# Interface swaps in a minibinder against a Dps-family protein

The starting design was a 71-residue minibinder that laid two helices against its target, a DNA-binding ferritin-like protein (Dps family) from Saccharothrix coeruleofusca.

Target sequence: MGIRDIIEGKKHWRAHVARVKALPPDYRIVYGEIQKYFFKVGPVNLPDGRLLSGIVDFFEEGAAAGRPVLELVGHDVAAFCDDLIKDSPTYTDIYRASLGGEPGKTS

Starting sequence: SPELDNLIEALKEAIIKQILYLIIDIYEYKNNKPDKEEILEEIAFDLDMLILLIRLYIAVVIVKEEEEQNQ

Predicted structure:
Amino acid sequence: MGIRDIIEGKKHWRAHVARVKALPPDYRIVYGEIQKYFFKVGPVNLPDGRLLSGIVDFFEEGAAAGRPVLELVGHDVAAFCDDLIKDSPTYTDIYRASLGGEPGKTS
Amino acid sequence: SPELDNLIEALKEAIIKQILYLIIDIYEYKNNKPDKEEILEEIAFDLDMLILLIRLYIAVVIVKEEEEQNQ
């Protein structure tokens, strides 16, 4: 891990932020809510950046098609987010396992 | 378990990278001239990510230790 890798990572993240800021205002607001939600529930795949960049890909397509953002995600943003991460463990899932098992236990 | 060990090592590496990102943010903030609001937003994001990575790391370590204690 060299300093060049770290600088490259910052450039990549800043390019991502620039994409978000280029979205229409309604999309930017919902993106902010999605990002906040993911940091709250903590899916294991959040840190690699692909989840967030995939959301921007989806939003760019919807905005280009002239669609209102709530037609894309629905009015229940948390349900939309839950569907996106349903195949990934979350921070909450890990904590429940560490406290002695999941609520729907079958052991 | 090999999966938990691999995840722990990946999380350690990600935490180190995230700390370095935050150091770069602080350096840029101190060198002023850019939009300070944008740099503060980046600091907040990098700090949120660091906190998340630490929480994930701790949770995974606890699960691994509980596996070892329940043998």
């Amino acid at each position: 891990m060299g300093i060049r890798d770290i600088i490259e990572g910052k450039k990549h993240w800043r390019a991502h932020v620039a994409r978000v800021k280029a979205l229409p205002p309604d999309y930017r607001i919902v993106y902010g809510e999605i990002q906040k939600y993911f940091f709250k529930v903590g899916p294991v795949n959040l840190p690699d950046g692909r989840l967030l960049s995939g959301i921007v890909d989806f939003f760019e397509e919807g905005a280009a098609a002239g669609r209102p953002v709530l037609e894309l995600v629905g009015h229940d943003v948390a349900a939309f987010c839950d569907d996106l991460i349903k195949d990934s463990p979350t921070y909450t899932d890990i904590y429940r396992a560490s406290l002695g098992g999941e609520p729907g236990k079958t052991s | 378990s090999p999966e938990l060990d691999n995840l722990i090592e990946a999380l350690k590496e990600a935490i180190i990278k995230q700390i370095l990102y935050l150091i770069i943010d602080i350096y840029e903030y101190k060198n002023n001239k850019p939009d300070k609001e944008e740099i503060l937003e980046e600091i907040a994001f990098d700090l949120d990510m660091l906190i998340l990575l630490i929480r994930l790391y701790i949770a995974v370590v606890i699960v691994k230790e509980e596996e070892e204690q329940n043998q």

The binder's first helix covered target M1, I6 and G9, while acidic residues on both helices paired with target K10, R14 and K21. The second helix continued across a nonpolar patch around target F39 and P47 and ended beside target Y91, Y95 and S98.

All structures and effects described here were computed, not measured. Each design was made from the best one so far, called the template.

## Y21R and M49Y

Binder Y21, in the first helix, touched target I6, G9 and K10, and binder M49, in the second, lay against target F39 and P47. The double variant was predicted to be neither stronger nor weaker than the template and was not kept. Y49 retained both partners, while R21 lost G9 and brought a positive charge near K10. Any repulsion was apparently small or offset.

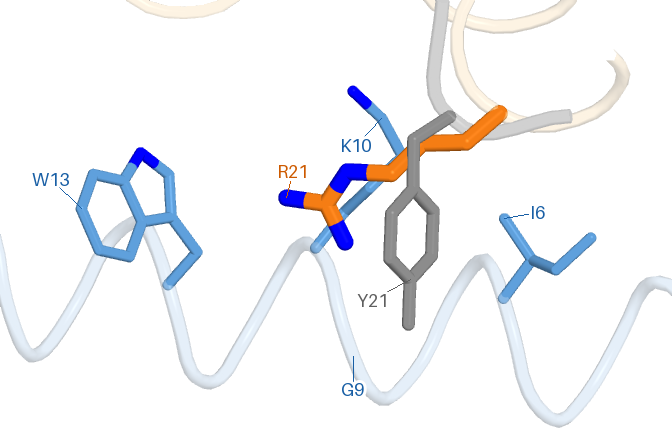
Y21R beside target I6, G9, K10 and W13, with the old side chain in gray, the new one in orange and target residues in blue. These views use one predicted model apiece and draw its polar contacts as dashes; a bond that most other predictions lack is treated as absent in the text.

## L52H and R55K

In the second helix, L52 touched target F39, G42 and L46, and R55 hydrogen-bonded to target Y91. The modelled variant engaged the target about as strongly as the template, which stayed unchanged. H52 added a hydrogen bond to the backbone of target P43, while K55 touched Y91 without bonding to it. The gain and loss may have cancelled.

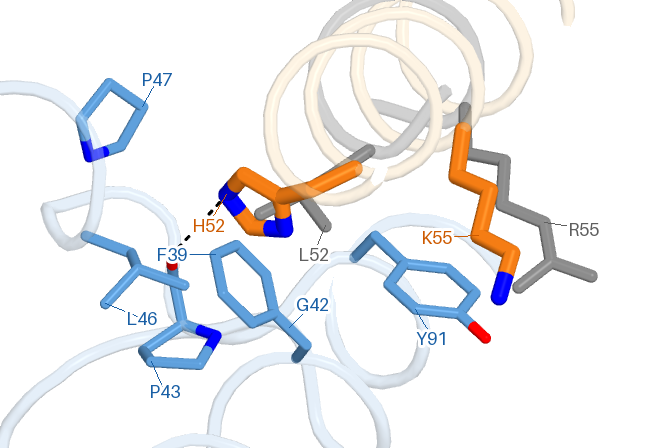
L52H and R55K with target F39, G42, P43, L46, P47 and Y91.

## D25K, D48Y, V63Y and E66H

Binder D25 formed a salt bridge with target K10, D48 rested on target F39, and V63 and E66 met target S98. This variant was expected to bind far more weakly than the template and was discarded. It could not be placed reliably on the target. Lysine facing K10 was a plausible cause, although no swap was isolated.

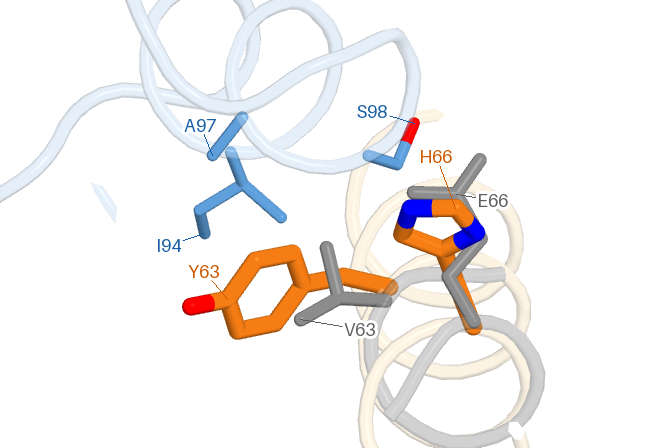
V63Y and E66H near target I94, A97 and S98.

## E42D

Binder E42 bridged target K10 and R14 and leaned on target W13. The E42D variant was computed to be neither the stronger nor the weaker binder, so the template stood. The shorter acid lost K10 but kept the R14 bridge and hydrogen-bonded to W13. Binder E28 picked up K10, suggesting that neighboring acids could share this role.

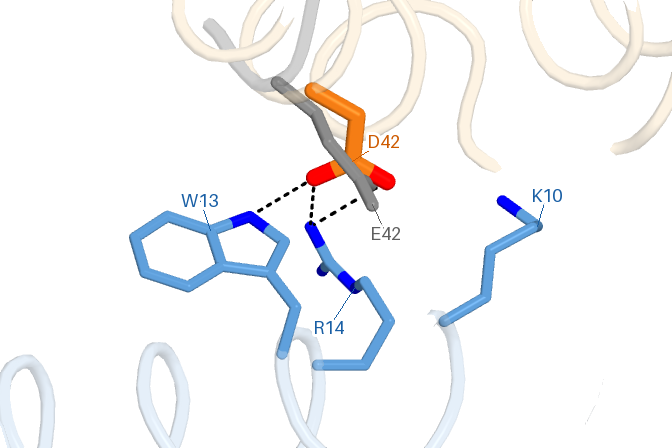
E42D with target K10, W13 and R14.

## I16L and E28Q

In the first helix, I16 touched target M1 and E28 formed a salt bridge with target R14. In the model, the variant held the target about as strongly as the template and was not adopted. L16 still met M1, and Q28 hydrogen-bonded to R14, so a neutral polar partner seemed sufficient there.

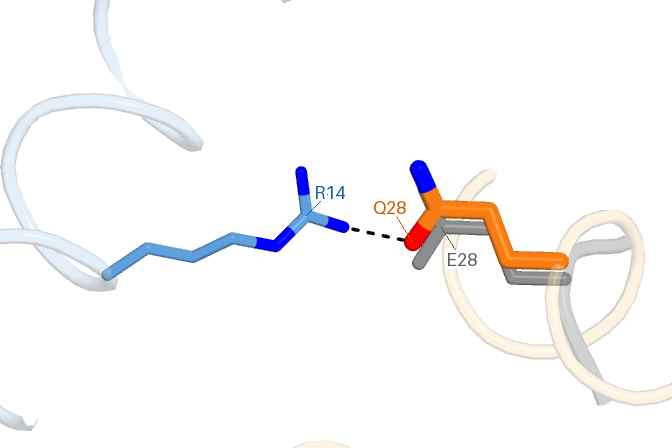
E28Q beside target R14.

## K17S, E28I, E42R and E66R

Binder K17 lay on target M1 and I6, E28 and E42 paired with target R14, and E66 touched target S98. Much weaker binding was predicted for the variant, and the template was retained. No dependable binding arrangement emerged. Removing two acids and presenting arginine to target K10 and R14 probably spoiled the charge match, though the other swaps may have contributed.

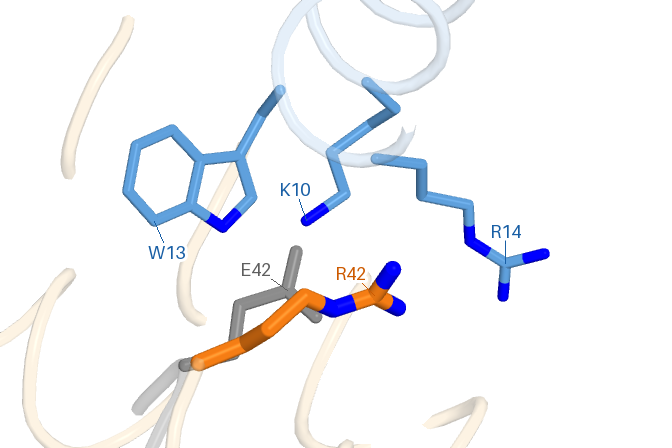
E42R with target K10, W13 and R14.

## E38M and V63L

Near opposite ends of the second helix, E38 formed a salt bridge with target K21 and V63 touched target S98. The variant was the stronger predicted binder and became the template. M38 lay against target R14, and L63 reached target A97 as well as S98. Added nonpolar contact may have outweighed the lost salt bridge, but neither swap was tested alone.

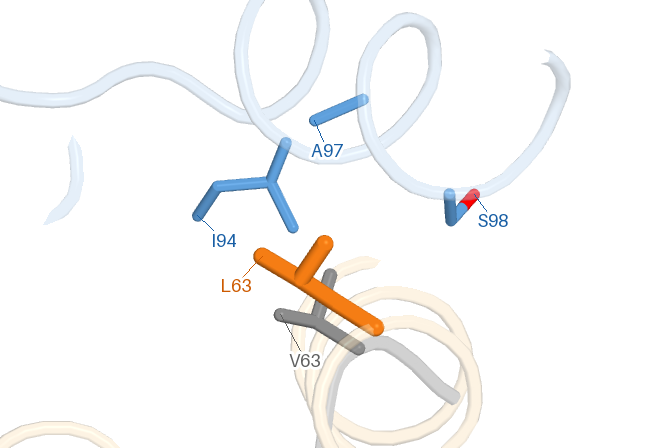
V63L beside target I94, A97 and S98.

## L20N

Binder L20 rested on target I6. The modelled L20N variant engaged the target about as strongly as the new template and was set aside. Asparagine maintained the contact, suggesting that this first-helix position did not require a hydrophobic side chain.

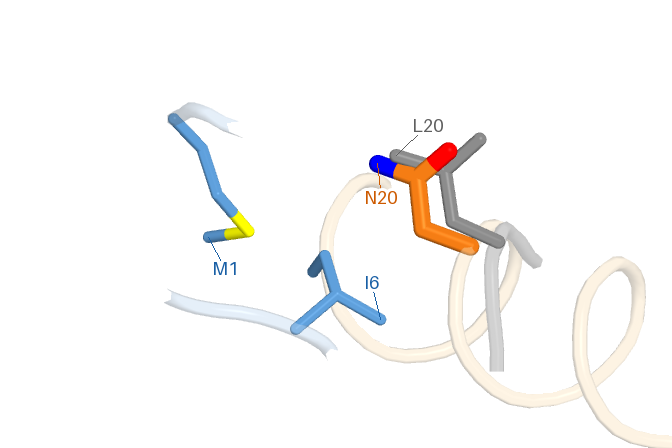
L20N near target M1 and I6.

## R55F

In this template, binder R55 lay against target Y91 without a hydrogen bond. The R55F variant was expected to bind about as tightly and was not carried forward. Phenylalanine also met Y91, so its ring presumably replaced the packing that arginine had supplied.

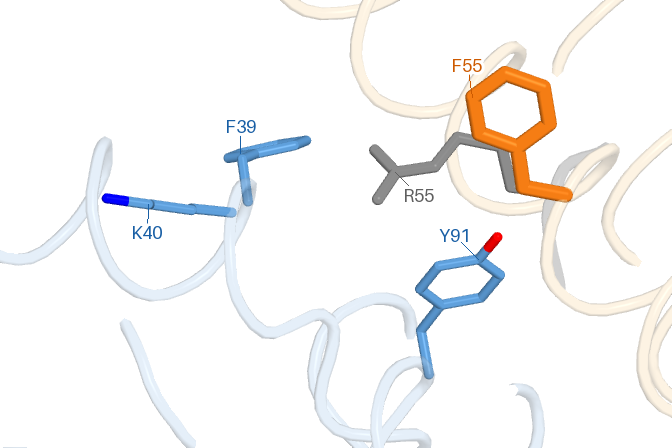
R55F with target F39, K40 and Y91.

## L53F, R55Y, L56F and V60Y

Along the second helix, L53 touched target P47, R55 and L56 touched target Y91, and V60 touched target I94. The variant was by far the weaker predicted binder and was dropped. F56 reached target T92 and Y60 hydrogen-bonded to the Y91 backbone, but Y55 had no consistent partner and the binder shifted. Four aromatic rings so close together may have been too bulky for the original fit.

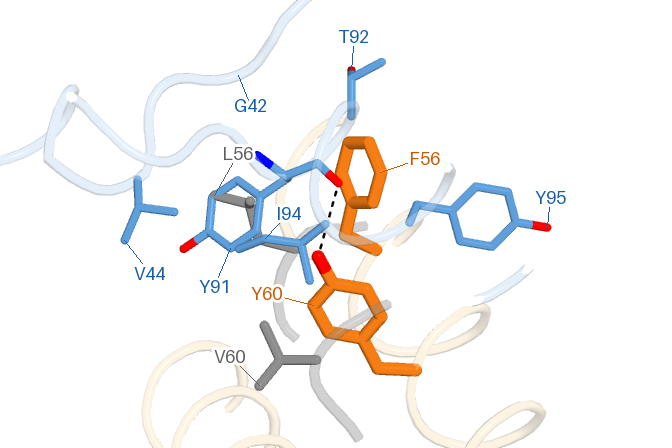
L56F and V60Y with target G42, V44, Y91, T92, I94 and Y95.

## E41Q, D48S, M49L and E66D

Binder E41 paired with target K21, D48 touched target F39, M49 spanned target F39, L46 and P47, and E66 grazed the region around target S98. The variant was computed to engage the target far less strongly than the template and was rejected. Q41 lost the salt bridge and L49 lost L46, while S48 still met F39 and D66 remained peripheral. Several losses may have added up, perhaps compounded by serine's low helix propensity.

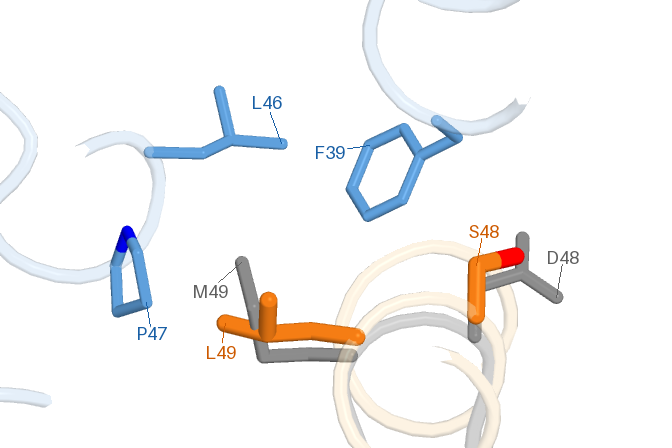
M49L and D48S beside target F39, L46 and P47.

## D48V

Binder D48 sat midway along the second helix, against target F39. With valine there, binding was expected to be much weaker, and the template was kept. V48 still touched F39, but binder F45 lost target Q35 and binder M49 lost target L46. The β-branched side chain may have disturbed the helix or its neighbors, although these modest changes did not fully explain so large a drop.

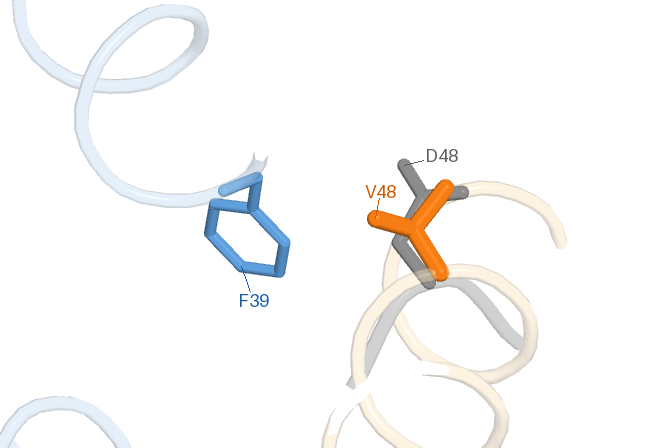
D48V beside target F39.

## L52H

Binder L52 touched target F39 and G42 in this template. The L52H variant was predicted to be the stronger binder and became the template. Histidine kept both contacts, added target L46 and hydrogen-bonded to the backbone of target P43. A ring able to both pack and bond probably suited this target loop. Its earlier neutral showing could have reflected the accompanying R55K or the different template.

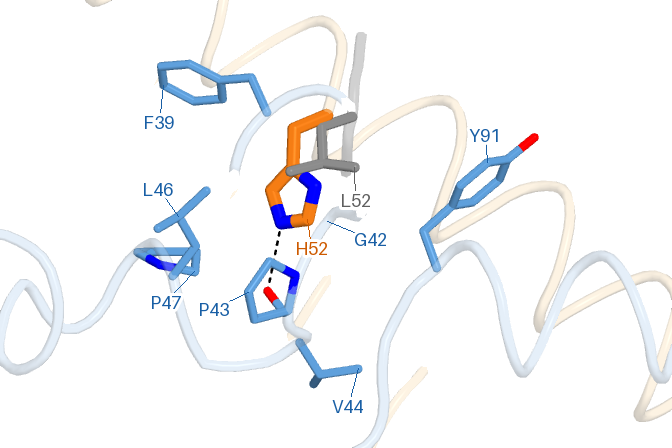
L52H with target F39, G42, P43, V44, L46, P47 and Y91.

## D48K

Binder D48 still rested on target F39. The modelled D48K variant engaged the target about as strongly as the template and was not adopted. Lysine preserved the contact and hydrogen-bonded to target Q35. Tolerance of a reversed charge suggested that valine's penalty had come from its shape or nonpolar character more than from loss of the acid.

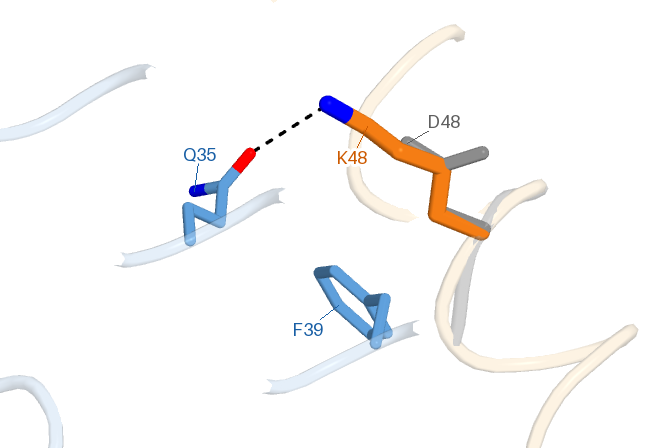
D48K with target Q35 and F39.

## R55M

Binder R55 now hydrogen-bonded to the backbone of target F39 and K40 while lying against target Y91. The R55M variant was expected to bind far more weakly and was discarded. Methionine kept the Y91 contact but could not donate those hydrogen bonds. Their absence from the earlier template may explain why R55F had been tolerated there.

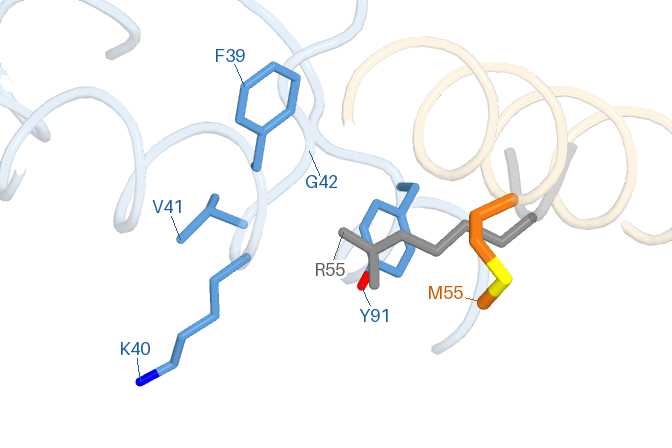
R55M with target F39, K40, V41, G42 and Y91.

## I16L, D48K, L56Q and I62A

Binder I16 touched target M1, D48 met target F39, L56 lay on target V44 and Y91, and I62 met target S98. The variant was the stronger computed binder, and all four swaps entered the template. Q56 stayed against Y91 and hydrogen-bonded to target Y95, L16 and K48 kept their partners, and A62 made no lasting contact. The hydrogen bond from binder H52 moved to the F39 backbone. Since I16L and D48K had appeared in neutral designs, the Q56 bond was a plausible but unproven source of the gain.

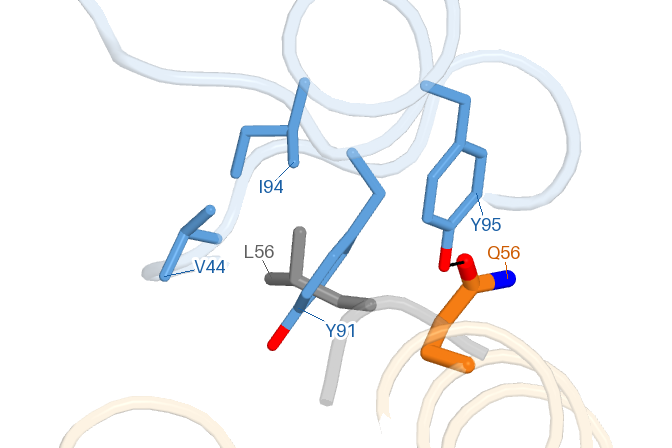
L56Q with target V44, Y91, I94 and Y95.

## E41Q and A59M

Binder E41 by now only brushed target V17 and K21, and A59 touched target Y95. In the prediction, the variant engaged the target about as strongly as the template, which was retained. Q41 settled against K21, and M59 still met only Y95. The longer methionine apparently found nothing more to grip.

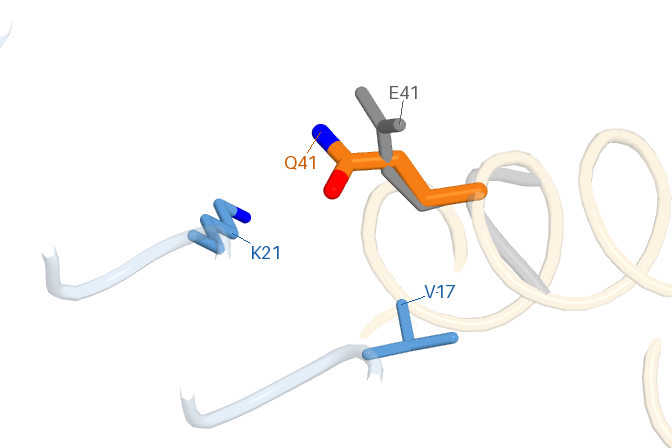
E41Q beside target V17 and K21.

## D25M, E42V, L53Q and N70S

Binder D25 paired with target K10, E42 bridged target K10 and R14, L53 touched target P47, and N70 skimmed target K105 and T106. The variant was expected to bind much more weakly than the template and was not kept. M25 and V42 still touched the basic patch but formed no salt bridges, Q53 remained on P47, and S70 had no regular partner. Lost charge pairing was the likeliest cause, though the swaps were not separated.

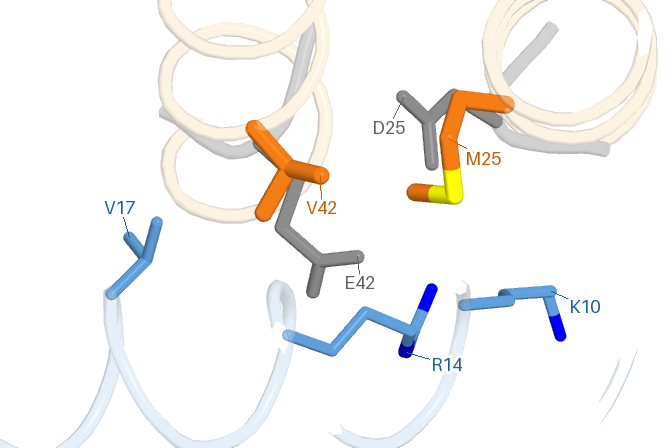
E42V and D25M with target K10, R14 and V17.

## The resulting design and the target's preferences

The best design carried I16L, E38M, D48K, L52H, L56Q, I62A and V63L. It had a confidently modelled interface and was predicted to bind far better than the starting design.

Final sequence: SPELDNLIEALKEAILKQILYLIIDIYEYKNNKPDKEMILEEIAFDLKMLIHLIRQYIAVVALKEEEEQNQ

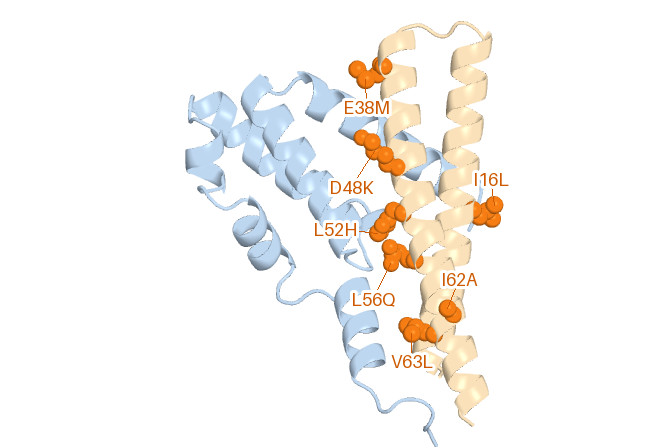
The whole final complex, with the target in pale blue, the binder in pale orange and side chains that differ from the start as orange spheres.

The predictions favored acids at binder positions 25 and 42, facing target K10 and R14, supported by an acid or polar amide at 28. In the middle of the interface, nonpolar binder F45, M49 and L53 covered target W13, F39, L46 and P47, although none was varied alone. Beside them, the predictions favored side chains that both packed and hydrogen-bonded: histidine at 52, arginine at 55 where it reached the target backbone, and, as part of a combined change, glutamine at 56 facing target Y95. Methionine at 38 and leucine at 63 were favored as a pair, and position 48 accepted either aspartate or lysine.

The predictions disfavored designs that stripped or reversed the acids facing the basic patch, crowded aromatic rings into binder positions 53 to 60, or combined E41Q, D48S, M49L and E66D. They also argued against valine at 48, and against methionine at 55 once arginine there had bonded to the target backbone.